# Nanobody mutations against a DUF465 domain-containing protein

The target was a DUF465 domain-containing protein from a Gammaproteobacteria bacterium.

Target sequence: MLEQTETEQQLERLRVEHRDLDEIVDILIKSGHQDEMRIQRLKKKKLRLRDQIARLESSQSLQADA

Starting nanobody, numbered sequentially along the chain: QVQLQESGGGLVEAGGSLRLSCLGSGLTIIIELMGWFRQAPGKEREFVASISWEGGRTNYADSVKGRFTISRDNAKNTVYLQMSSLKPEDTAVYYCAGLLMTDRVVWGQGTQVTVSS

Co-folded model of the target and the binder:
């Protein structure tokens, strides 16, 4: 069994960051915010965070199976 | 660590004016975009106004255009929201938020604005 505390801390940090970004992007879109290039950049970062979270969650599942 | 602190809220009569301030501290990272948001009781938080570091581009919610003006002092990482012709529907907790150059988001704690009729 390998140490998982660092992975759990990283996951929590990424989940918080994703949640904050998701909220502000949603608010900006609903308000009709006109800086479309910035909104697209933030949406791409939100997807990257989701992907990073998913990869780390999968890594935890593989370690638990081993 | 960057922190945002709002000030300037209070009670004002309809038709009156208030100026909100949002001071950034912990300034090792430039805040690329600053904005004001508000949340009235029982409603979702909504966008009010934003201003960018580069060019000073401003954006306003339709409900505040012509009445609110956002401005900034880049040297102090301070953003102001001048509110004029206030209406009871402007009553809310006003939050500032900053988008750092790293695309991280920082929220302030909020300041109460109450507009009496």
């Amino acid at each position: 069994m390998l140490e998982q505390t660092e992975t759990e801390q990283q996951l929590e940090r990424l989940r918080v960051e994703h949640r904050d970004l998701d909220e502000i992007v949603d608010i900006l879109i609903k308000s009709g915010h006109q800086d479309e290039m910035r909104i697209q950049r933030l949406k791409k970062k939100k997807l990257r965070l989701r992907d990073q979270i998913a990869r780390l969650e999968s890594s935890q599942s593989l370690q638990a199976d081993a | 660590q960057v922190q945002l602190q709002e000030s300037g809220g209070g009670l004002v009569e309809a038709g009156g004016s208030l100026r909100l301030s949002c001071l950034g501290s912990g300034l090792t990272i430039i805040i690329e975009l600053m904005g004001w948001f508000r949340q009235a009781p029982g409603k979702e938080r909504e966008f009010v106004a934003s201003i960018s570091w580069e060019g000073g581009r401003t954006n306003y919610a339709d409900s505040v255009k012509g009445r609110f003006t956002i401005s900034r002092d880049n040297a102090k990482n301070t953003v102001y929201l001048q509110m004029s012709s206030l209406k009871p529907e402007d009553t809310a907790v006003y939050y500032c938020a900053g988008l750092l150059m790293t695309d991280r988001v920082v929220w302030g704690q909020g300041t109460q604005v109450t507009v009496s009729s």

All structures and binding outcomes were computed predictions, and none was measured.

## Leu33 to Val, Ser50 to Thr and Asp103 to His

Once Leu33 to Val (CDR1), Ser50 to Thr (CDR2) and Asp103 to His (CDR3) were introduced, the predicted interaction weakened. Neither design could be placed reliably on the target, so contacts offered no explanation. The starting nanobody remained the current lead.

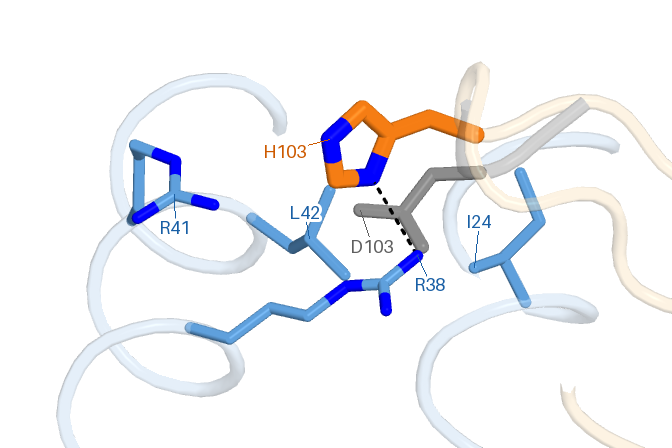
Asp103 to His near target Arg38, Arg41 and Leu42, with the old side chain gray (overlaid on the new pose), the new one orange and target residues blue. Dashes in these pictures mark polar contacts in a single prediction; the discussion ignores those that don't recur across predictions.

## Glu32 to Asp, Arg57 to His and Leu99 to Ile

Glu32 to Asp, Arg57 to His and Leu99 to Ile likely made the nanobody a tighter binder. A defined pose emerged, with Asp32 in CDR1 forming salt bridges to target Arg38 and Arg41, and Ile99 in CDR3 lying against the hydrophobic target residues Ile24 and Leu42. His57 in CDR2 made no lasting contact. This variant became the current lead, although the gain could not be assigned to one mutation.

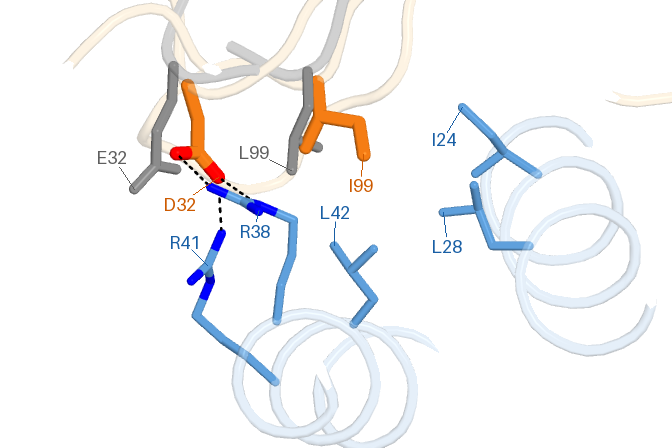
Leu99 to Ile and Glu32 to Asp, with target Ile24, Arg38, Arg41 and Leu42.

## Asn59 to Asp, Ile99 to Ser and Val105 to Ile

Where Asn59 to Asp, Ile99 to Ser and Val105 to Ile were made, predicted affinity fell sharply. The pose became uncertain. Asn59 in CDR2 had made no consistent contact, whereas Val105 in CDR3 had rested on target Asp20, Leu21 and Ile24. Small, polar serine may have uncovered the hydrophobic surface beneath Ile99, or isoleucine may have crowded position 105.

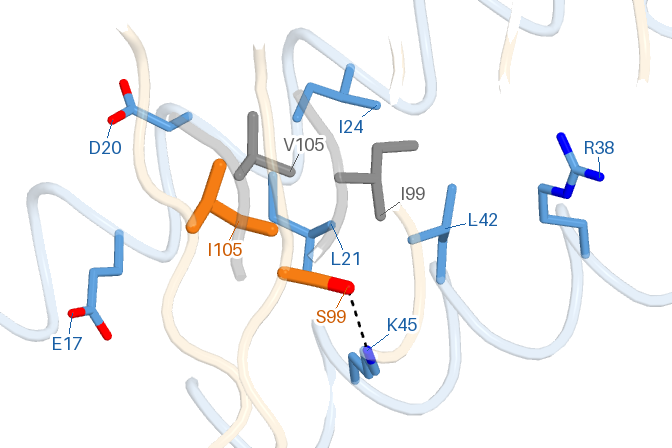
Val105 to Ile and Ile99 to Ser, with target Asp20, Leu21, Ile24 and Leu42.

## Asp103 to Arg

Adding Asp103 to Arg was expected to make binding much weaker. Asp103 had lain against target Arg41, Leu42 and Lys45, forming a salt bridge with Arg41. The variant had no reliable pose, plausibly because arginine brought positive charge to an already basic stretch of helix.

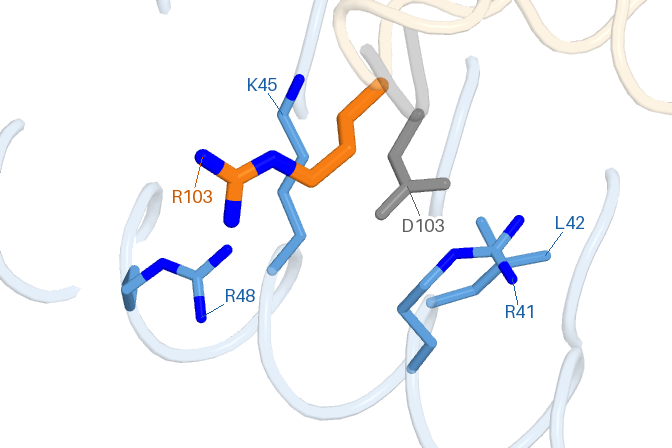
Asp103 to Arg, overlaid on the earlier pose, with target Arg41, Leu42 and Lys45.

## Ile99 to Gln

Once Ile99 to Gln was introduced, the modelled interaction weakened greatly. No dependable pose remained. Glutamine's amide needs hydrogen-bond partners, which the side chains of target Ile24 and Leu42 cannot supply, so it was probably a poor substitute for isoleucine.

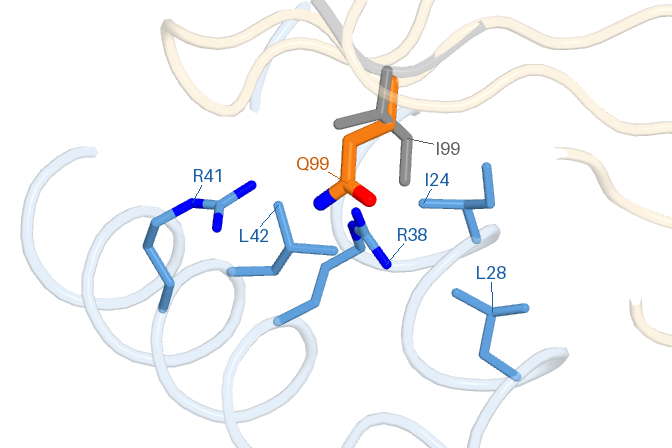
Ile99 to Gln, overlaid on the earlier pose, with target Ile24, Leu28 and Leu42.

## Leu33 to Glu

Leu33 to Glu likely made the nanobody a looser binder than the current lead. Leu33 had packed against target Arg38. Glutamate could in principle pair with that arginine, but the variant was not placed with confidence, suggesting that nonpolar packing mattered more here than added charge.

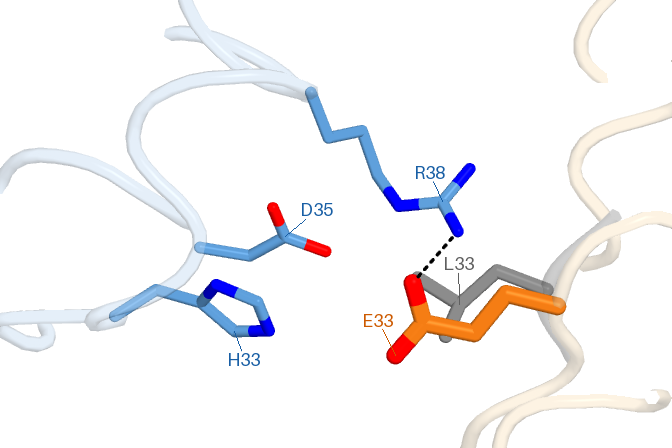
Leu33 to Glu, with target His33, Asp35 and Arg38.

## Val105 to Lys

Where Val105 to Lys was made, computed affinity dropped steeply. The pose was no longer well defined. Although target Asp20 offered an opposite charge, a long, charged side chain probably could not replace valine's compact fit against target Leu21 and Ile24.

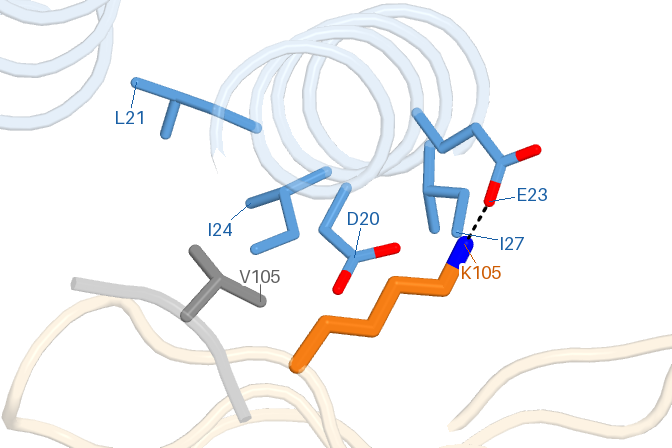
Val105 to Lys, with target Asp20, Leu21 and Ile24.

## Asn59 to Ser and Val105 to Arg

Adding Asn59 to Ser and Val105 to Arg was predicted to make binding far weaker. The variant lacked a credible pose. Asn59 had no steady partner, and arginine resembles the lysine tested at position 105, so Arg105 was the likelier cause, though it was not tested alone.

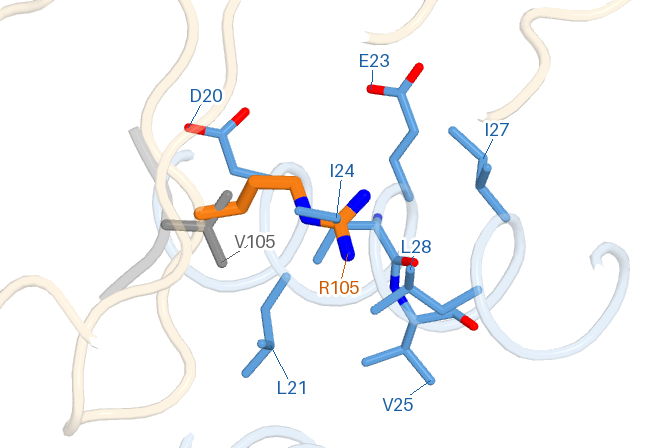
Val105 to Arg, overlaid on the earlier pose, with target Asp20, Leu21 and Ile24.

## Asp103 to Thr

Once Asp103 to Thr was introduced, the predicted interaction weakened. Threonine kept the packing against target Arg41, Leu42 and Lys45 but lost the salt bridge to Arg41. A neutral residue was less damaging than arginine had been, consistent with a preference for negative charge at this position.

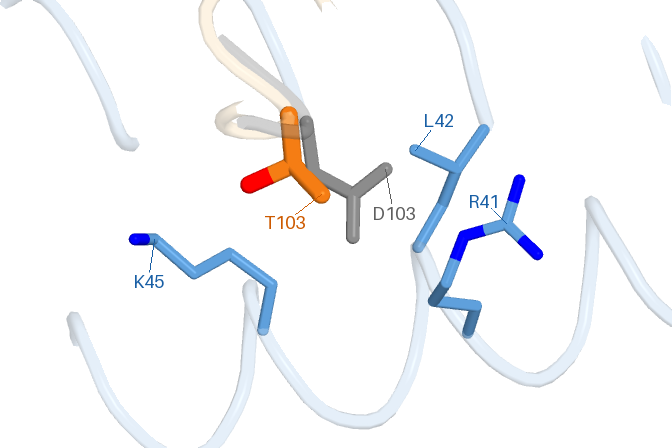
Asp103 to Thr, with target Arg41, Leu42 and Lys45.

## His57 to Asn and Ala97 to Asp

His57 to Asn and Ala97 to Asp likely made the nanobody a much looser binder. No trustworthy pose was found. His57 had made no stable contact, while Ala97, at the base of CDR3, had grazed target Ile24. Burying a carboxylate beside that hydrophobic residue may have been costly, but the mutations were not separated.

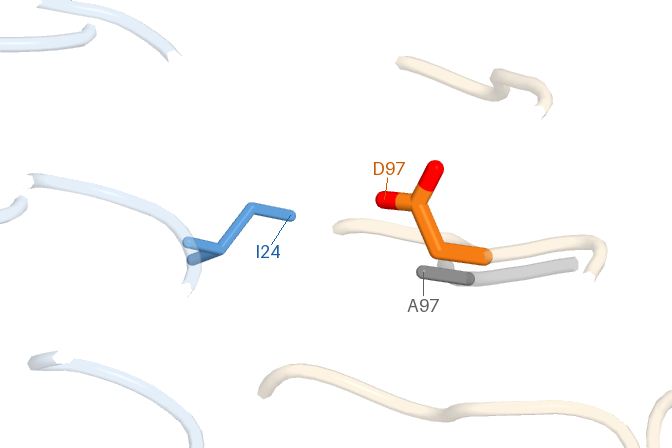
Ala97 to Asp, with target Ile24.

## Arg104 to His

Where Arg104 to His was made, predicted affinity climbed. Arg104 in CDR3 had only brushed target Glu17 and Lys45, whereas histidine packed against Glu17 and hydrogen-bonded to it. Binder Asn59 also gained a hydrogen bond to the backbone of target His33. These contacts may have accounted for the gain, and the variant became the current lead.

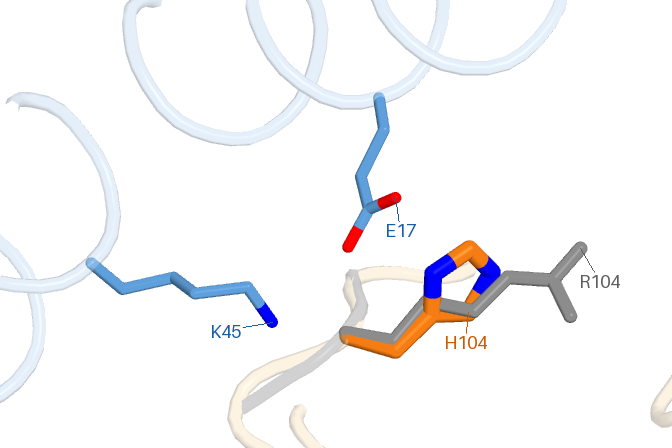
Arg104 to His, with target Glu17 and Lys45.

## Thr102 to Glu and Val105 to Ala

Adding Thr102 to Glu and Val105 to Ala, both in CDR3, was expected to make binding tighter. Glu102 kept threonine's backbone hydrogen bond to target Lys45, and Ala105 still touched target Asp20 and Leu21 but no longer Ile24. Binder Ala97 now packed against target Ile24, binder Phe37 lost its contact there, and binder Trp107 gained a hydrogen bond to the backbone of target Asp20.

The smaller alanine may have let the target helix settle differently, or glutamate may have suited the basic surroundings. Both mutations were carried into the current lead.

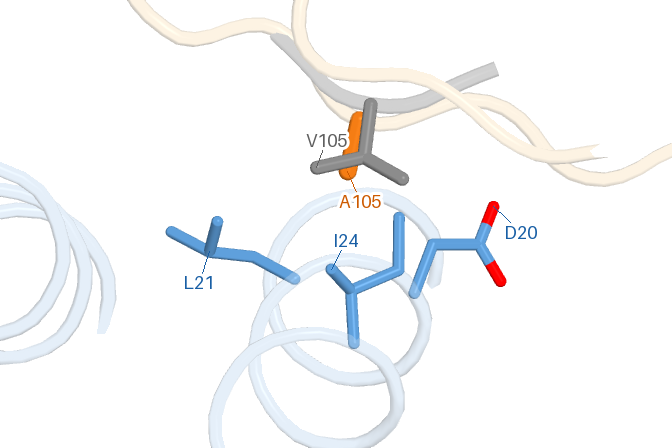
Val105 to Ala, with target Asp20, Leu21 and Ile24.

## Ser50 to Arg, Asp103 to Asn and Ala105 to Tyr

Once Ser50 to Arg, Asp103 to Asn and Ala105 to Tyr were introduced, the computed interaction weakened severely. The pose became unreliable. Asparagine removed the charge that paired with target Arg41, tyrosine added bulk where alanine had met target Asp20 and Leu21, and arginine replaced a serine that had just reached target Gln34. Any of these could have contributed.

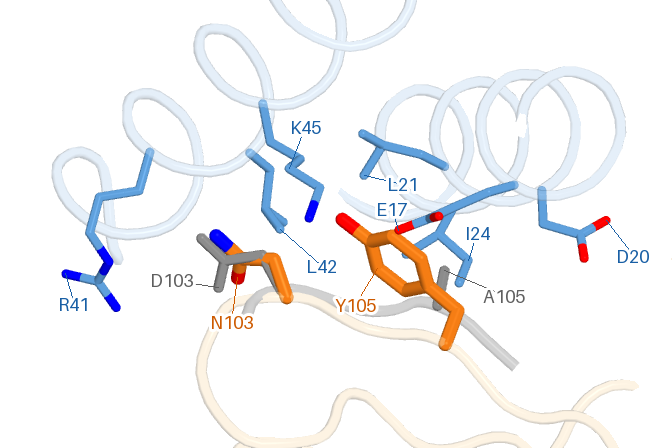
Asp103 to Asn and Ala105 to Tyr, with target Asp20, Leu21, Arg41 and Lys45.

## His104 to Arg

His104 to Arg likely left binding neither tighter nor looser. In the current lead, histidine packed against target Glu17 without its earlier hydrogen bond, and arginine made only glancing contact. Packing on target Ile24 shifted from binder Ala97 back to Phe37. Histidine's earlier advantage therefore appeared to depend on the surrounding residues. His104 was retained.

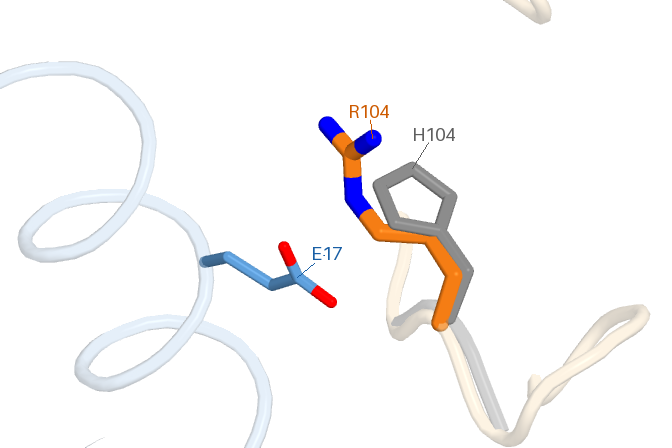
His104 to Arg, with target Glu17.

## Asp32 to Glu

Where Asp32 to Glu was made, predicted affinity fell markedly. Glutamate still formed salt bridges with target Arg38 and Arg41, so the contacts did not explain the loss. Its extra methylene may have made those pairings less favorable. The result suggested that Asp32 had contributed to the gain when it was first introduced.

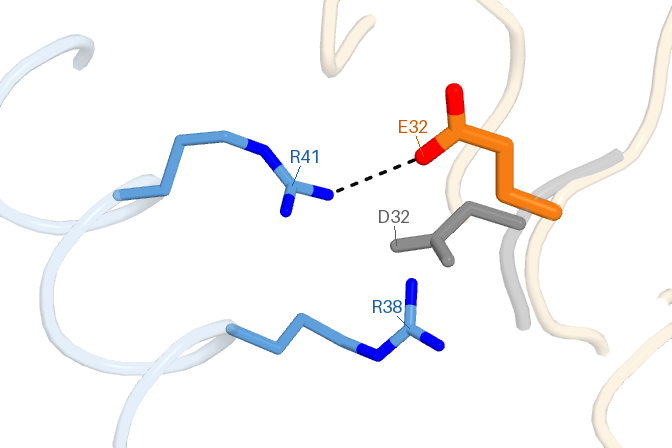
Asp32 to Glu, with target Arg38 and Arg41.

## Ile99 to Trp

Adding Ile99 to Trp was predicted to make binding much weaker. The variant could not be positioned confidently. Tryptophan is hydrophobic, but its rigid indole was probably too large for the space isoleucine filled against target Ile24 and Leu42.

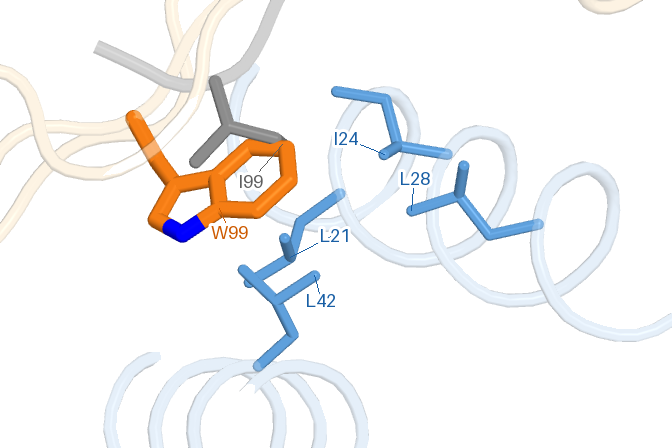
Ile99 to Trp, with target Leu21, Ile24, Leu28 and Leu42.

## Leu33 to Phe and Asp103 to Trp

Once Leu33 to Phe and Asp103 to Trp were introduced, the modelled interaction weakened greatly. Phe33 kept leucine's contact with target Arg38 and also reached target Leu42, while Trp103 still lay against target Arg41, Leu42 and Lys45. However, the salt bridges from binder position 103 to target Arg41 and from binder Asp32 to target Arg38 disappeared. Aromatic packing apparently did not compensate for them.

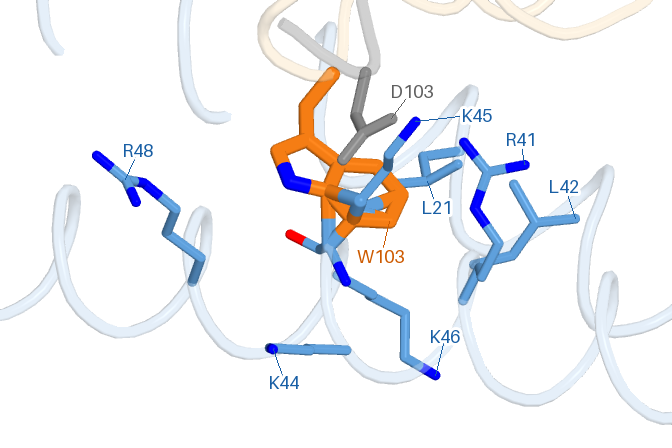
Asp103 to Trp, with the old binder overlaid on the new pose, beside target Arg41, Leu42 and Lys45.

## Ile99 to Tyr

Ile99 to Tyr likely made the nanobody a far looser binder. No convincing pose remained. As with tryptophan, an aromatic ring probably fitted poorly against target Ile24 and Leu42, and together with the glutamine result this pointed to a need for both moderate size and nonpolar character.

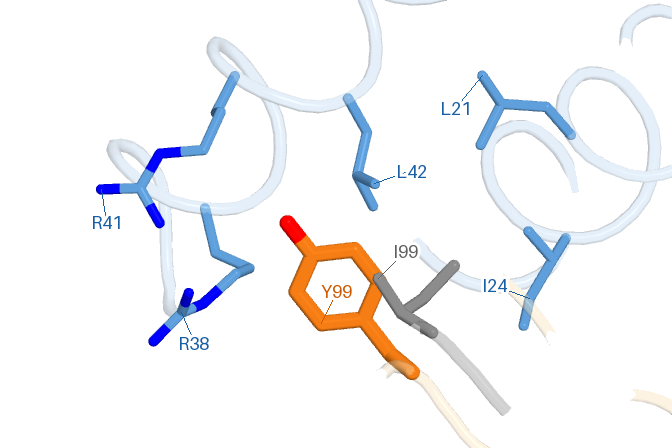
Ile99 to Tyr, with target Ile24, Arg38, Arg41 and Leu42.

## Final design and target preferences

The best design carried Glu32 to Asp, Arg57 to His, Leu99 to Ile, Thr102 to Glu, Arg104 to His and Val105 to Ala. It was predicted to bind far better than the starting nanobody, with a moderately confident interface.

Final sequence: QVQLQESGGGLVEAGGSLRLSCLGSGLTIIIDLMGWFRQAPGKEREFVASISWEGGHTNYADSVKGRFTISRDNAKNTVYLQMSSLKPEDTAVYYCAGILMEDHAVWGQGTQVTVSS

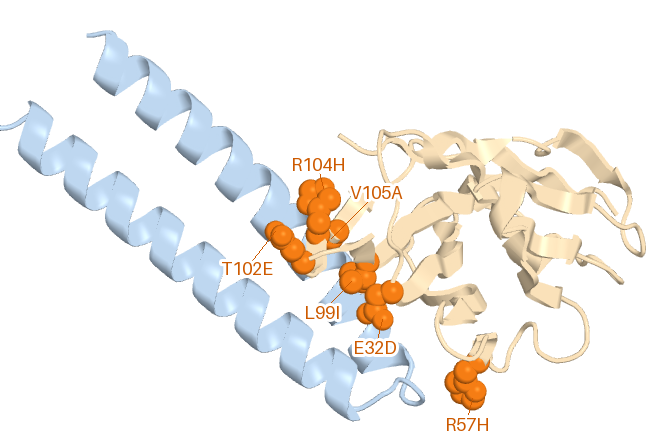
The final complex, with the target pale blue, the binder pale orange and side chains that differ from the start as orange spheres.

The predictions favored short acidic side chains facing the target's basic helix: binder Asp32 paired with target Arg38 and Arg41, and binder Asp103 with target Arg41. Beside them, binder Leu33 packed against target Arg38, and the backbone of binder Glu102 hydrogen-bonded to target Lys45.

Against target Leu21, Ile24 and Leu42, the predictions favored compact nonpolar residues: isoleucine at binder position 99, alanine at 97, and alanine at 105 in combination with Glu102. Binder position 104 accepted histidine or arginine. Framework residues Phe37, Arg45, Phe47 and Trp107, which were never varied, covered the target helix from Asp20 to Ser31, and framework Glu44 formed a salt bridge with target Lys30.

On the binder, the predictions argued against glutamate at 32 or 33, loss of the negative charge at 103, polar or aromatic residues at 99, and long basic residues at 105. Aspartate at 97 and tyrosine at 105 also appeared unfavorable, although both were tested only alongside other mutations.